# A minibinder for a Flavobacteriales thiol:disulfide interchange protein

The binder covers a surface formed by an acidic helix, the end of a second helix and nearby loops on a thiol:disulfide interchange protein from Flavobacteriales. All structures and binding outcomes here are computed, and none comes from an experiment.

Target sequence: MKKLILGVALCVATMGFSQKTMPSMKLKSLQGKTFSLTDGFNEKDRFYIFSFWATWCVPCIEELESFNELKEDWASKLNYQIVPVSIDDSRGARRIKPLVNGKGWEYDPILLDSNQALKRKLGIANPPYLVIVKNGEVIKTLSGMEPGGAERLLQELSEMK

Starting binder, 63 residues: SAYNSIDYYDVTFLTPEQRERLKETFKTKEGRREVGRMRREYRLQGMSYKEAQRKAILDYLAR

A model of the two together, with the target as the first chain:
Amino acid sequence: MKKLILGVALCVATMGFSQKTMPSMKLKSLQGKTFSLTDGFNEKDRFYIFSFWATWCVPCIEELESFNELKEDWASKLNYQIVPVSIDDSRGARRIKPLVNGKGWEYDPILLDSNQALKRKLGIANPPYLVIVKNGEVIKTLSGMEPGGAERLLQELSEMK
Amino acid sequence: SAYNSIDYYDVTFLTPEQRERLKETFKTKEGRREVGRMRREYRLQGMSYKEAQRKAILDYLAR
Repeated sequence: MKKLILGVALCVATMGFSQKTMPSMKLKSLQGKTFSLTDGFNEKDRFYIFSFWATWCVPCIEELESFNELKEDWASKLNYQIVPVSIDDSRGARRIKPLVNGKGWEYDPILLDSNQALKRKLGIANPPYLVIVKNGEVIKTLSGMEPGGAERLLQELSEMK
Repeated sequence: SAYNSIDYYDVTFLTPEQRERLKETFKTKEGRREVGRMRREYRLQGMSYKEAQRKAILDYLAR
């Protein structure tokens, strides 16, 4: 009988590098839909910008205003999506919809991390905080907001190969 | 759709007439986008967010 020799070479796929990814978690959106952080945001070659914010965070609100204002200029220049993730607790989360409607923000979905489990799992101390994901990999994180930072990020992403 | 509201902006520096004009401006994406573009330019010049927003609103309403 002939011996099979092939199986060992297939097992050499190296897992010797560590690749940062989003946690395998589900969050509800503002509209009550449930999203997997992995399966819900996995379009190939699309940048997902998870924007951690709260209704009490003035610089977070400035950042999201900027991204909302930039949307029409950038929609044809970059394949991306802003995914706001609120860390407001259950009581504070009642303020999200009035604020979003009052400012005319067009984000969909807006995810709710009301128990802050995602924030803690990612080691996020304070908003504003951005987590940029492409093809299932966290490629960049940003803490804090600099003047012009929203457009500078979109420009930087558009120059990536 | 609900109207966008200026209640989520600091408008204490405006007259009642200017607040009404700003409400009309912010009903449209174009108005919000243009005021936002002006604010972002002033931010790049080194103004604080509050100063940049005030100046953008006043300059837009002066047009």

The binder's first helix lies against target P98, L99, G102 and K103. Its third helix offers basic side chains to target E62, E69, D73 and E106 and reaches the loop at P147 and G148. Each step mutates the binder and is compared with the baseline, the best design up to that point.

## L44K + Q53E

Binder L44 rests against target G148, while Q53, in the fourth helix, has no lasting target contact. The pair brings a large predicted loss, and the starting design remains the baseline. The variant cannot be placed reliably. A charged lysine may suit the glycine surface less than leucine does, though Q53E could also contribute.

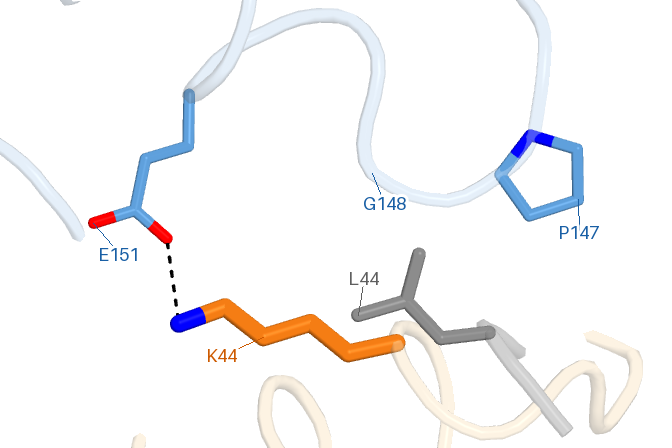
L44K near target P147, G148 and E151, with the old side chain gray, the new one orange and target residues blue. Dashes in these pictures mark polar contacts in a single prediction; the description keeps to bonds found in a majority of the models.

## S5R + R43E

Binder S5 makes a backbone-to-backbone hydrogen bond with target G102; R43 forms a salt bridge with E62 and lies against P147. Predicted binding is stronger, and both mutations enter the baseline.

R5 hydrogen-bonds to the target backbone at N101 and G102, plausibly because arginine can reach the free carbonyls at a helix end. E43 keeps the P147 contact but gives up the salt bridge. Binder R40 also loses contact with target S66, and binder Y49 its hydrogen bond to E65. R5 offers the more obvious explanation, but neither mutation is tested alone.

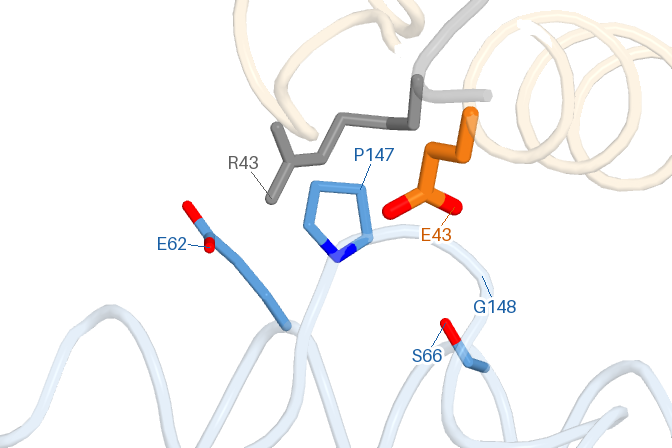
R43E beside target E62, S66, P147 and G148.

## R5N + R33Y

Binder R5 bonds to the target backbone, and R33 forms salt bridges with target E72 and D73. The variant scores far below the baseline and is dropped. Its position on the target is uncertain. Asparagine has less reach than arginine and tyrosine lacks the charge, so either substitution could weaken an anchor.

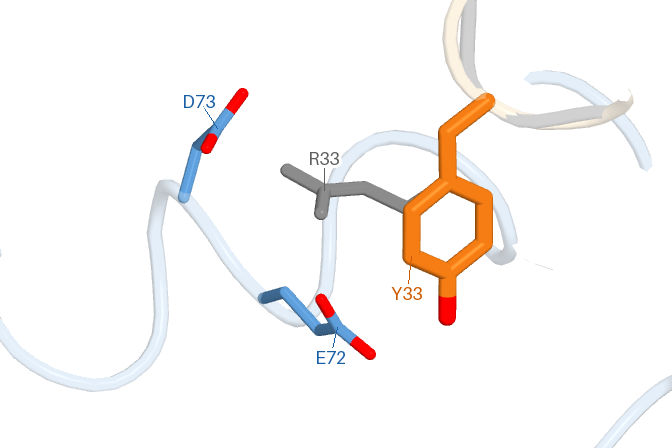
R33Y near target E72 and D73, overlaid on the baseline pose.

## R5D + Y49F

Binder R5 donates hydrogen bonds to target N101 and G102, while Y49 leans on E62. Predicted affinity is much lower, so the baseline stands. No dependable binding geometry emerges. An aspartate side chain cannot donate to backbone carbonyls, a likely cost, although the missing tyrosine hydroxyl may matter too.

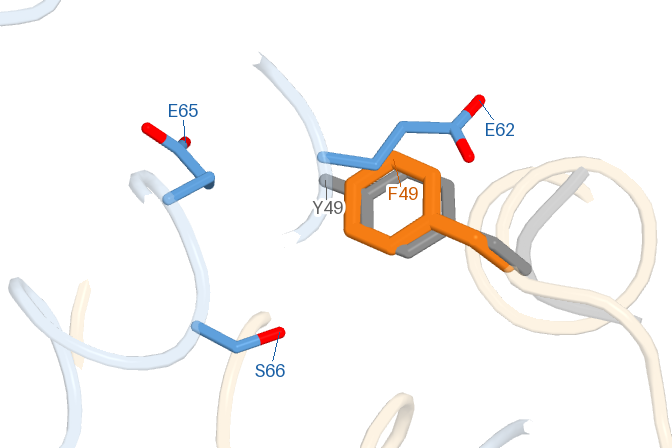
Y49F near target E62, E65 and S66, overlaid on the baseline pose.

## Y8D + K29R

Binder Y8 nestles among target P98, L99, G102 and K103, with hydrogen bonds to P98 and K103. K29 pairs with target E72 and E106. The change is computed to be strongly unfavorable and is discarded. The model cannot settle on a placement. K29R preserves charge, so suspicion falls mainly, without proof, on trading a well-seated ring for a small acid.

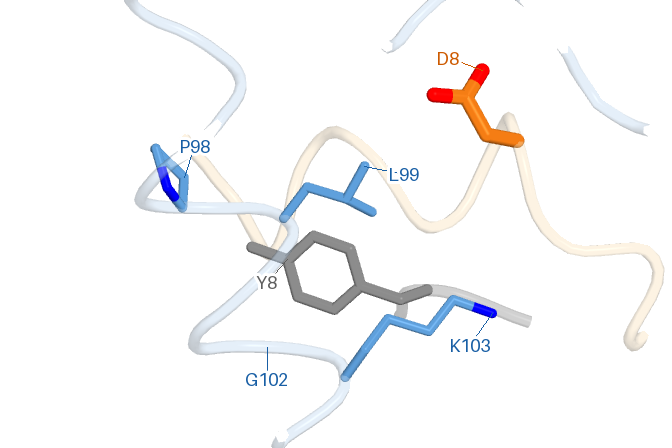
Y8D among target P98, L99, G102 and K103, overlaid on the baseline pose.

## K29Y + R33K

Binder K29 and R33 share target E72, with K29 also bridging to E106 and R33 to D73. A large predicted loss follows, and neither mutation is kept. K33 retains the salt bridges at its position. Y29 lies against E72 and hydrogen-bonds to its backbone, but cannot replace the lysine's charge pairing, which may account for the loss.

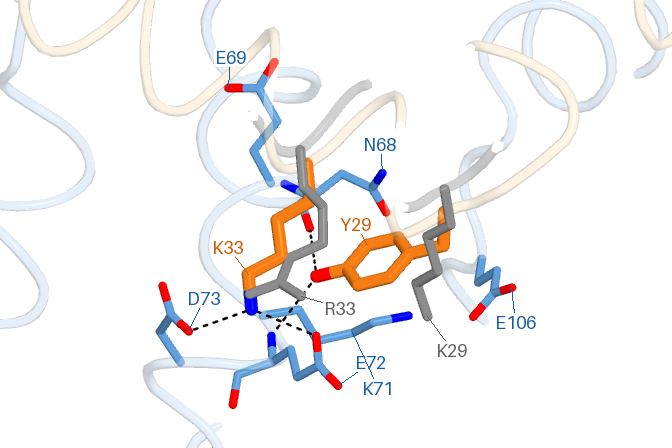
K29Y and R33K facing target E72, D73 and E106.

## S1N + Y3D

At the binder's N-terminus, S1 has no persistent target contact and Y3 only grazes target N101. This variant scores above the baseline and replaces it, carrying S5R + R43E along. N1 now brushes N101, and D3 makes no stable contact. These contacts do not explain the gain. Aspartate near the start of a helix can stabilize it, so an effect within the binder is possible.

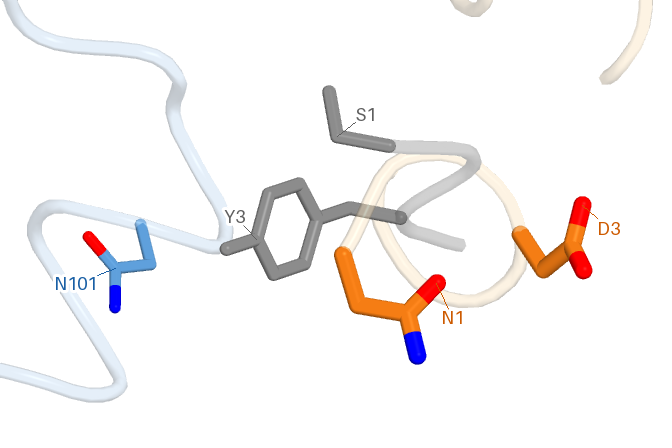
S1N and Y3D near target N101.

## R32S + G36F

Binder R32 lightly touches target K103 and G104, and G36 sits just within reach of E69. Predicted binding is far weaker, leaving the baseline unchanged.

F36 presses against E69, while S32 loses touch with the target. Binder R40 gains a salt bridge to D73 and L44 a hydrogen bond to R152. However, binder R5 loses its backbone bonds and Y8 no longer rests on P98. The added bulk may pry the first helix from its site.

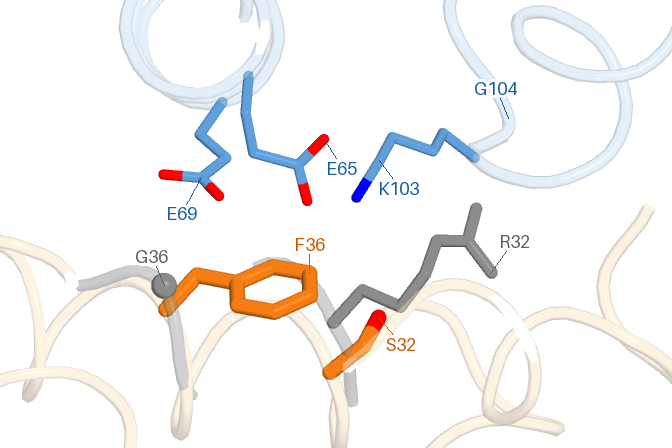
R32S and G36F near target E65, E69, K103 and G104.

## R39Y + E43Q

Binder R39 hydrogen-bonds to target S66 and forms a salt bridge with E69; E43 lies against P147. The result scores well below the baseline and is set aside. With no trustworthy placement, new contacts are unknown. Removing a positive charge opposite the acidic helix is a plausible cause, inseparable here from E43Q.

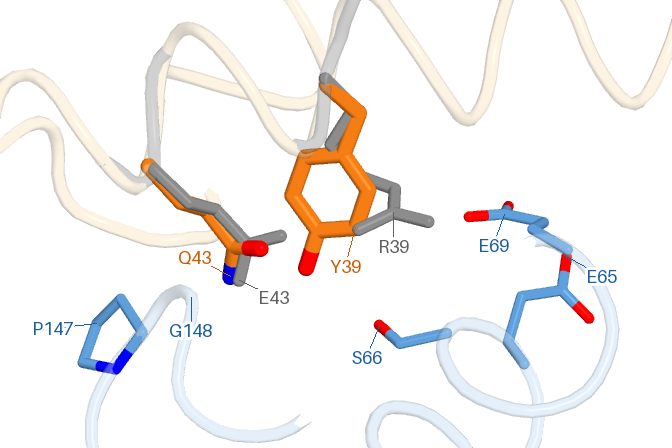
R39Y and E43Q near target S66, E69 and P147, overlaid on the baseline pose.

## Y9W + E43K

Binder Y9, in a loop, sits against target E65 and K103 and hydrogen-bonds to E65. E43 contacts P147. Together the mutations are computed to be highly unfavorable, and the baseline holds. How the variant docks is unresolved. Tryptophan is larger and lacks tyrosine's hydroxyl, so it may fit poorly, but the charge reversal could also be responsible.

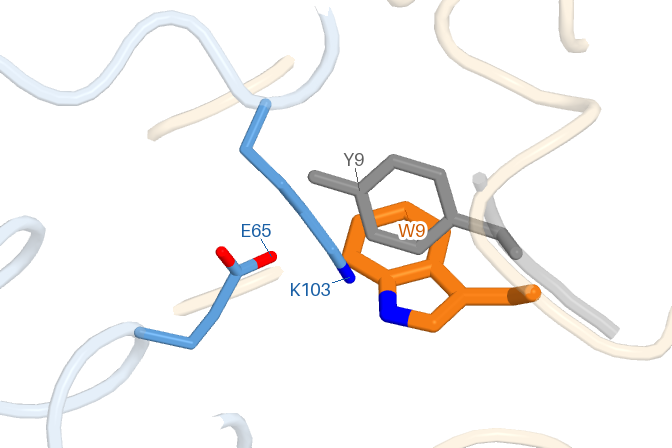
Y9W near target E65 and K103, overlaid on the baseline pose.

## R39H + E43K

Binder R39 engages target S66 and E69, and its helical neighbor E43 touches P147. Predicted affinity falls steeply, so neither mutation is adopted.

H39 hydrogen-bonds to E69, while K43 leaves P147 and takes over the arginine's bonds to S66 and E69. Binder R40 gains salt bridges to D73 and E151, but R5 loses G102, R33 its bridge to D73, and Y9 its close fit against E65. The new charge pairs apparently fail to compensate for the disturbed anchors.

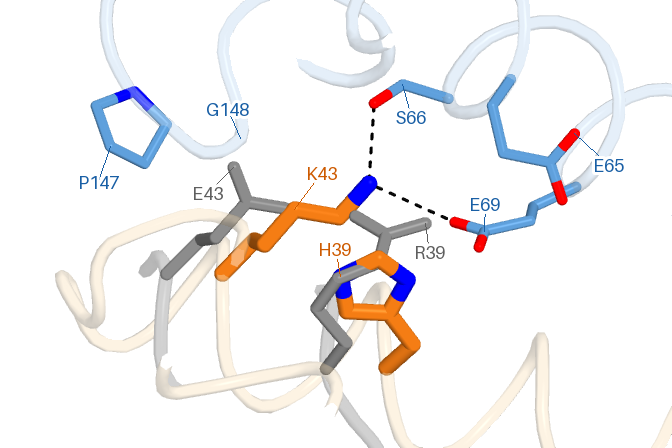
R39H and E43K near target S66, E69 and P147.

## K29R + E43Y

Binder K29 bridges target E72 and E106, while E43 meets P147. The outcome is a large predicted loss, and the baseline is retained. No reliable complex is predicted. Both variants containing K29R fare badly, so even this conservative swap cannot be assumed harmless, though each has another mutation that could be the cause.

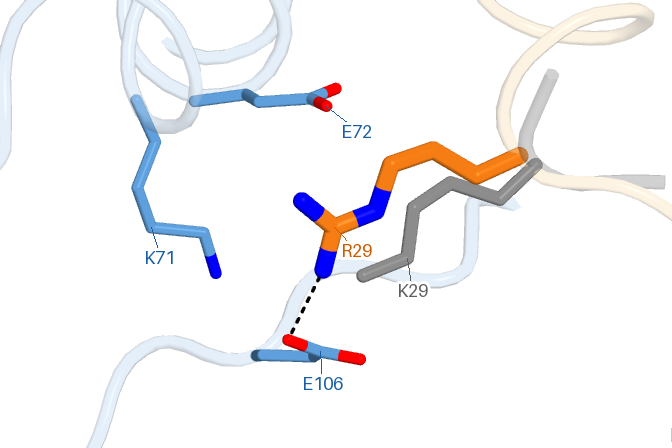
K29R near target K71, E72 and E106.

## L44R + Y49F

Binder L44 covers target G148, and Y49 sits against E62. The pair scores far below the baseline and is not carried forward. F49 still contacts E62, but R44 finds no steady partner, the binder shifts, and its R33 loses the bridge to D73. Leucine may help hold this end of the helix in place.

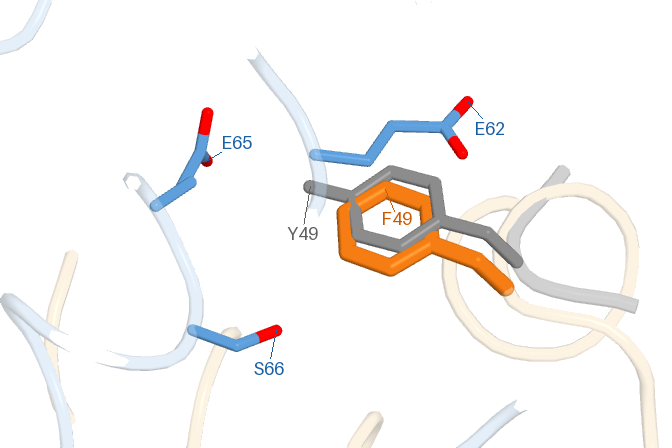
Y49F beside target E62, E65 and S66.

## R32M + E43L

Binder R32 skims target K103 and G104; E43 rests on P147. Predicted binding is much weaker with these nonpolar replacements, and both are rejected. M32 still grazes K103 and L43 keeps P147, so local contacts explain little. Elsewhere, binder R39 and R40 gain salt bridges, while R5 loses N101, Y9 loses K103 and K29 its bridge to E72. That rearrangement may be the cost.

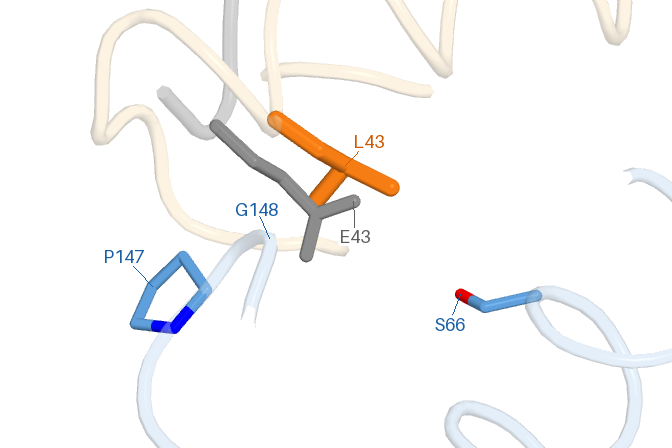
E43L beside target S66, P147 and G148.

## R40F + L44E

Binder R40 pairs with target E69 and lies along L70, while L44 contacts G148. Predicted affinity is far lower, and the baseline stays. The binder has no well-defined placement. Removing a cation and adding an acid probably both suit this negatively charged surface poorly.

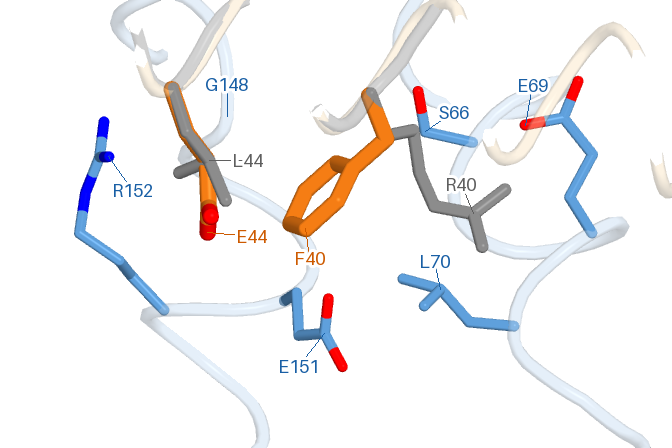
R40F and L44E near target E69, L70, G148 and E151, overlaid on the baseline pose.

## N1S + G36M

Binder N1 brushes target N101, and G36 makes slight contact with E69. The combination is computed to be strongly unfavorable and is left out. S1, the original residue, has no steady contact. M36 lies against E69, and binder Y9 loses its contact with K103. As with phenylalanine, bulk at position 36 may unseat other contacts, though the reversion could contribute.

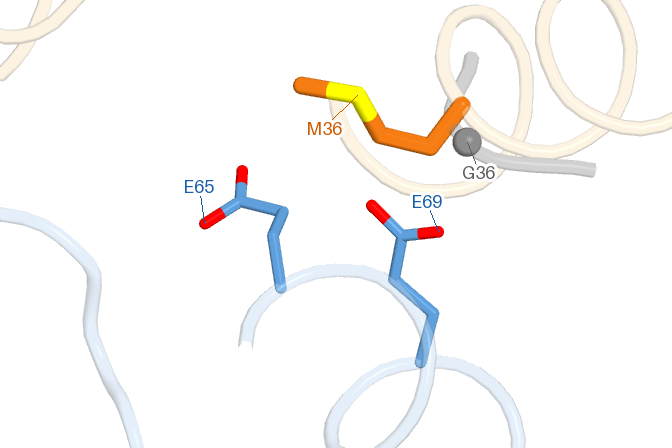
G36M beside target E65 and E69.

## R5E + R32L

Binder R5 bonds to the backbone of target N101 and G102, with R32 at the fringe of K103 and G104. A large predicted loss leaves the baseline in place. The variant's docking is too uncertain to give contacts. Glutamate, like aspartate, cannot replace arginine as a hydrogen-bond donor, although R32L may share responsibility.

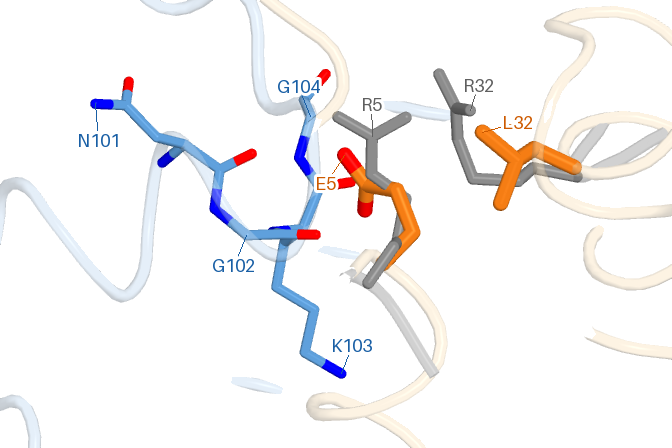
R5E and R32L near target N101 to G104, overlaid on the baseline pose.

## What the predictions favor

The best design carries S1N + Y3D + S5R + R43E. It scores far above the starting binder, and its interface is predicted with confidence.

Final binder: NADNRIDYYDVTFLTPEQRERLKETFKTKEGRREVGRMRREYELQGMSYKEAQRKAILDYLAR

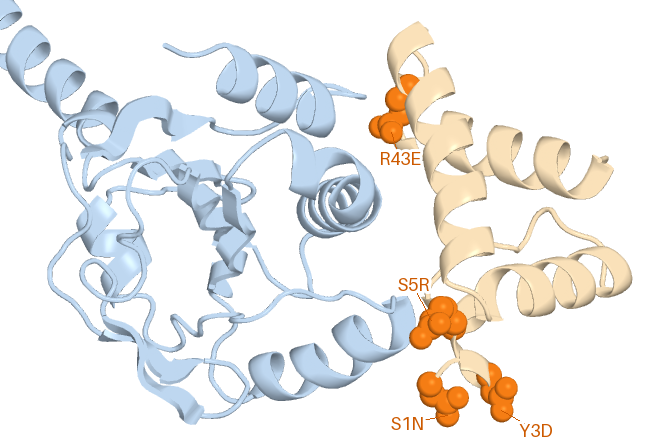
The final complex, with the target pale blue, the binder pale orange and side chains that differ from the start as orange spheres.

Because mutations come in pairs, preferences at single positions are inferences. Around the target's P98 to K103 helix, the predictions favor a long hydrogen-bond donor at binder position 5 and tyrosines at 8 and 9, the latter also reaching E65. Target E69, E72, D73 and E106 call for positive partners, supplied by binder K29, R33, R39 and R40. Binder E43 and L44 cover target P147 and G148, and Y49 rests on E62.

The predictions argue against acids at binder positions 5 and 8, bulk at 36, charge at 44, and removing the basic side chains, including the lightly engaged R32. More positive charge is not automatically better: glutamate at 43 is part of the best design, and new salt bridges accompany predicted losses when existing anchors slip.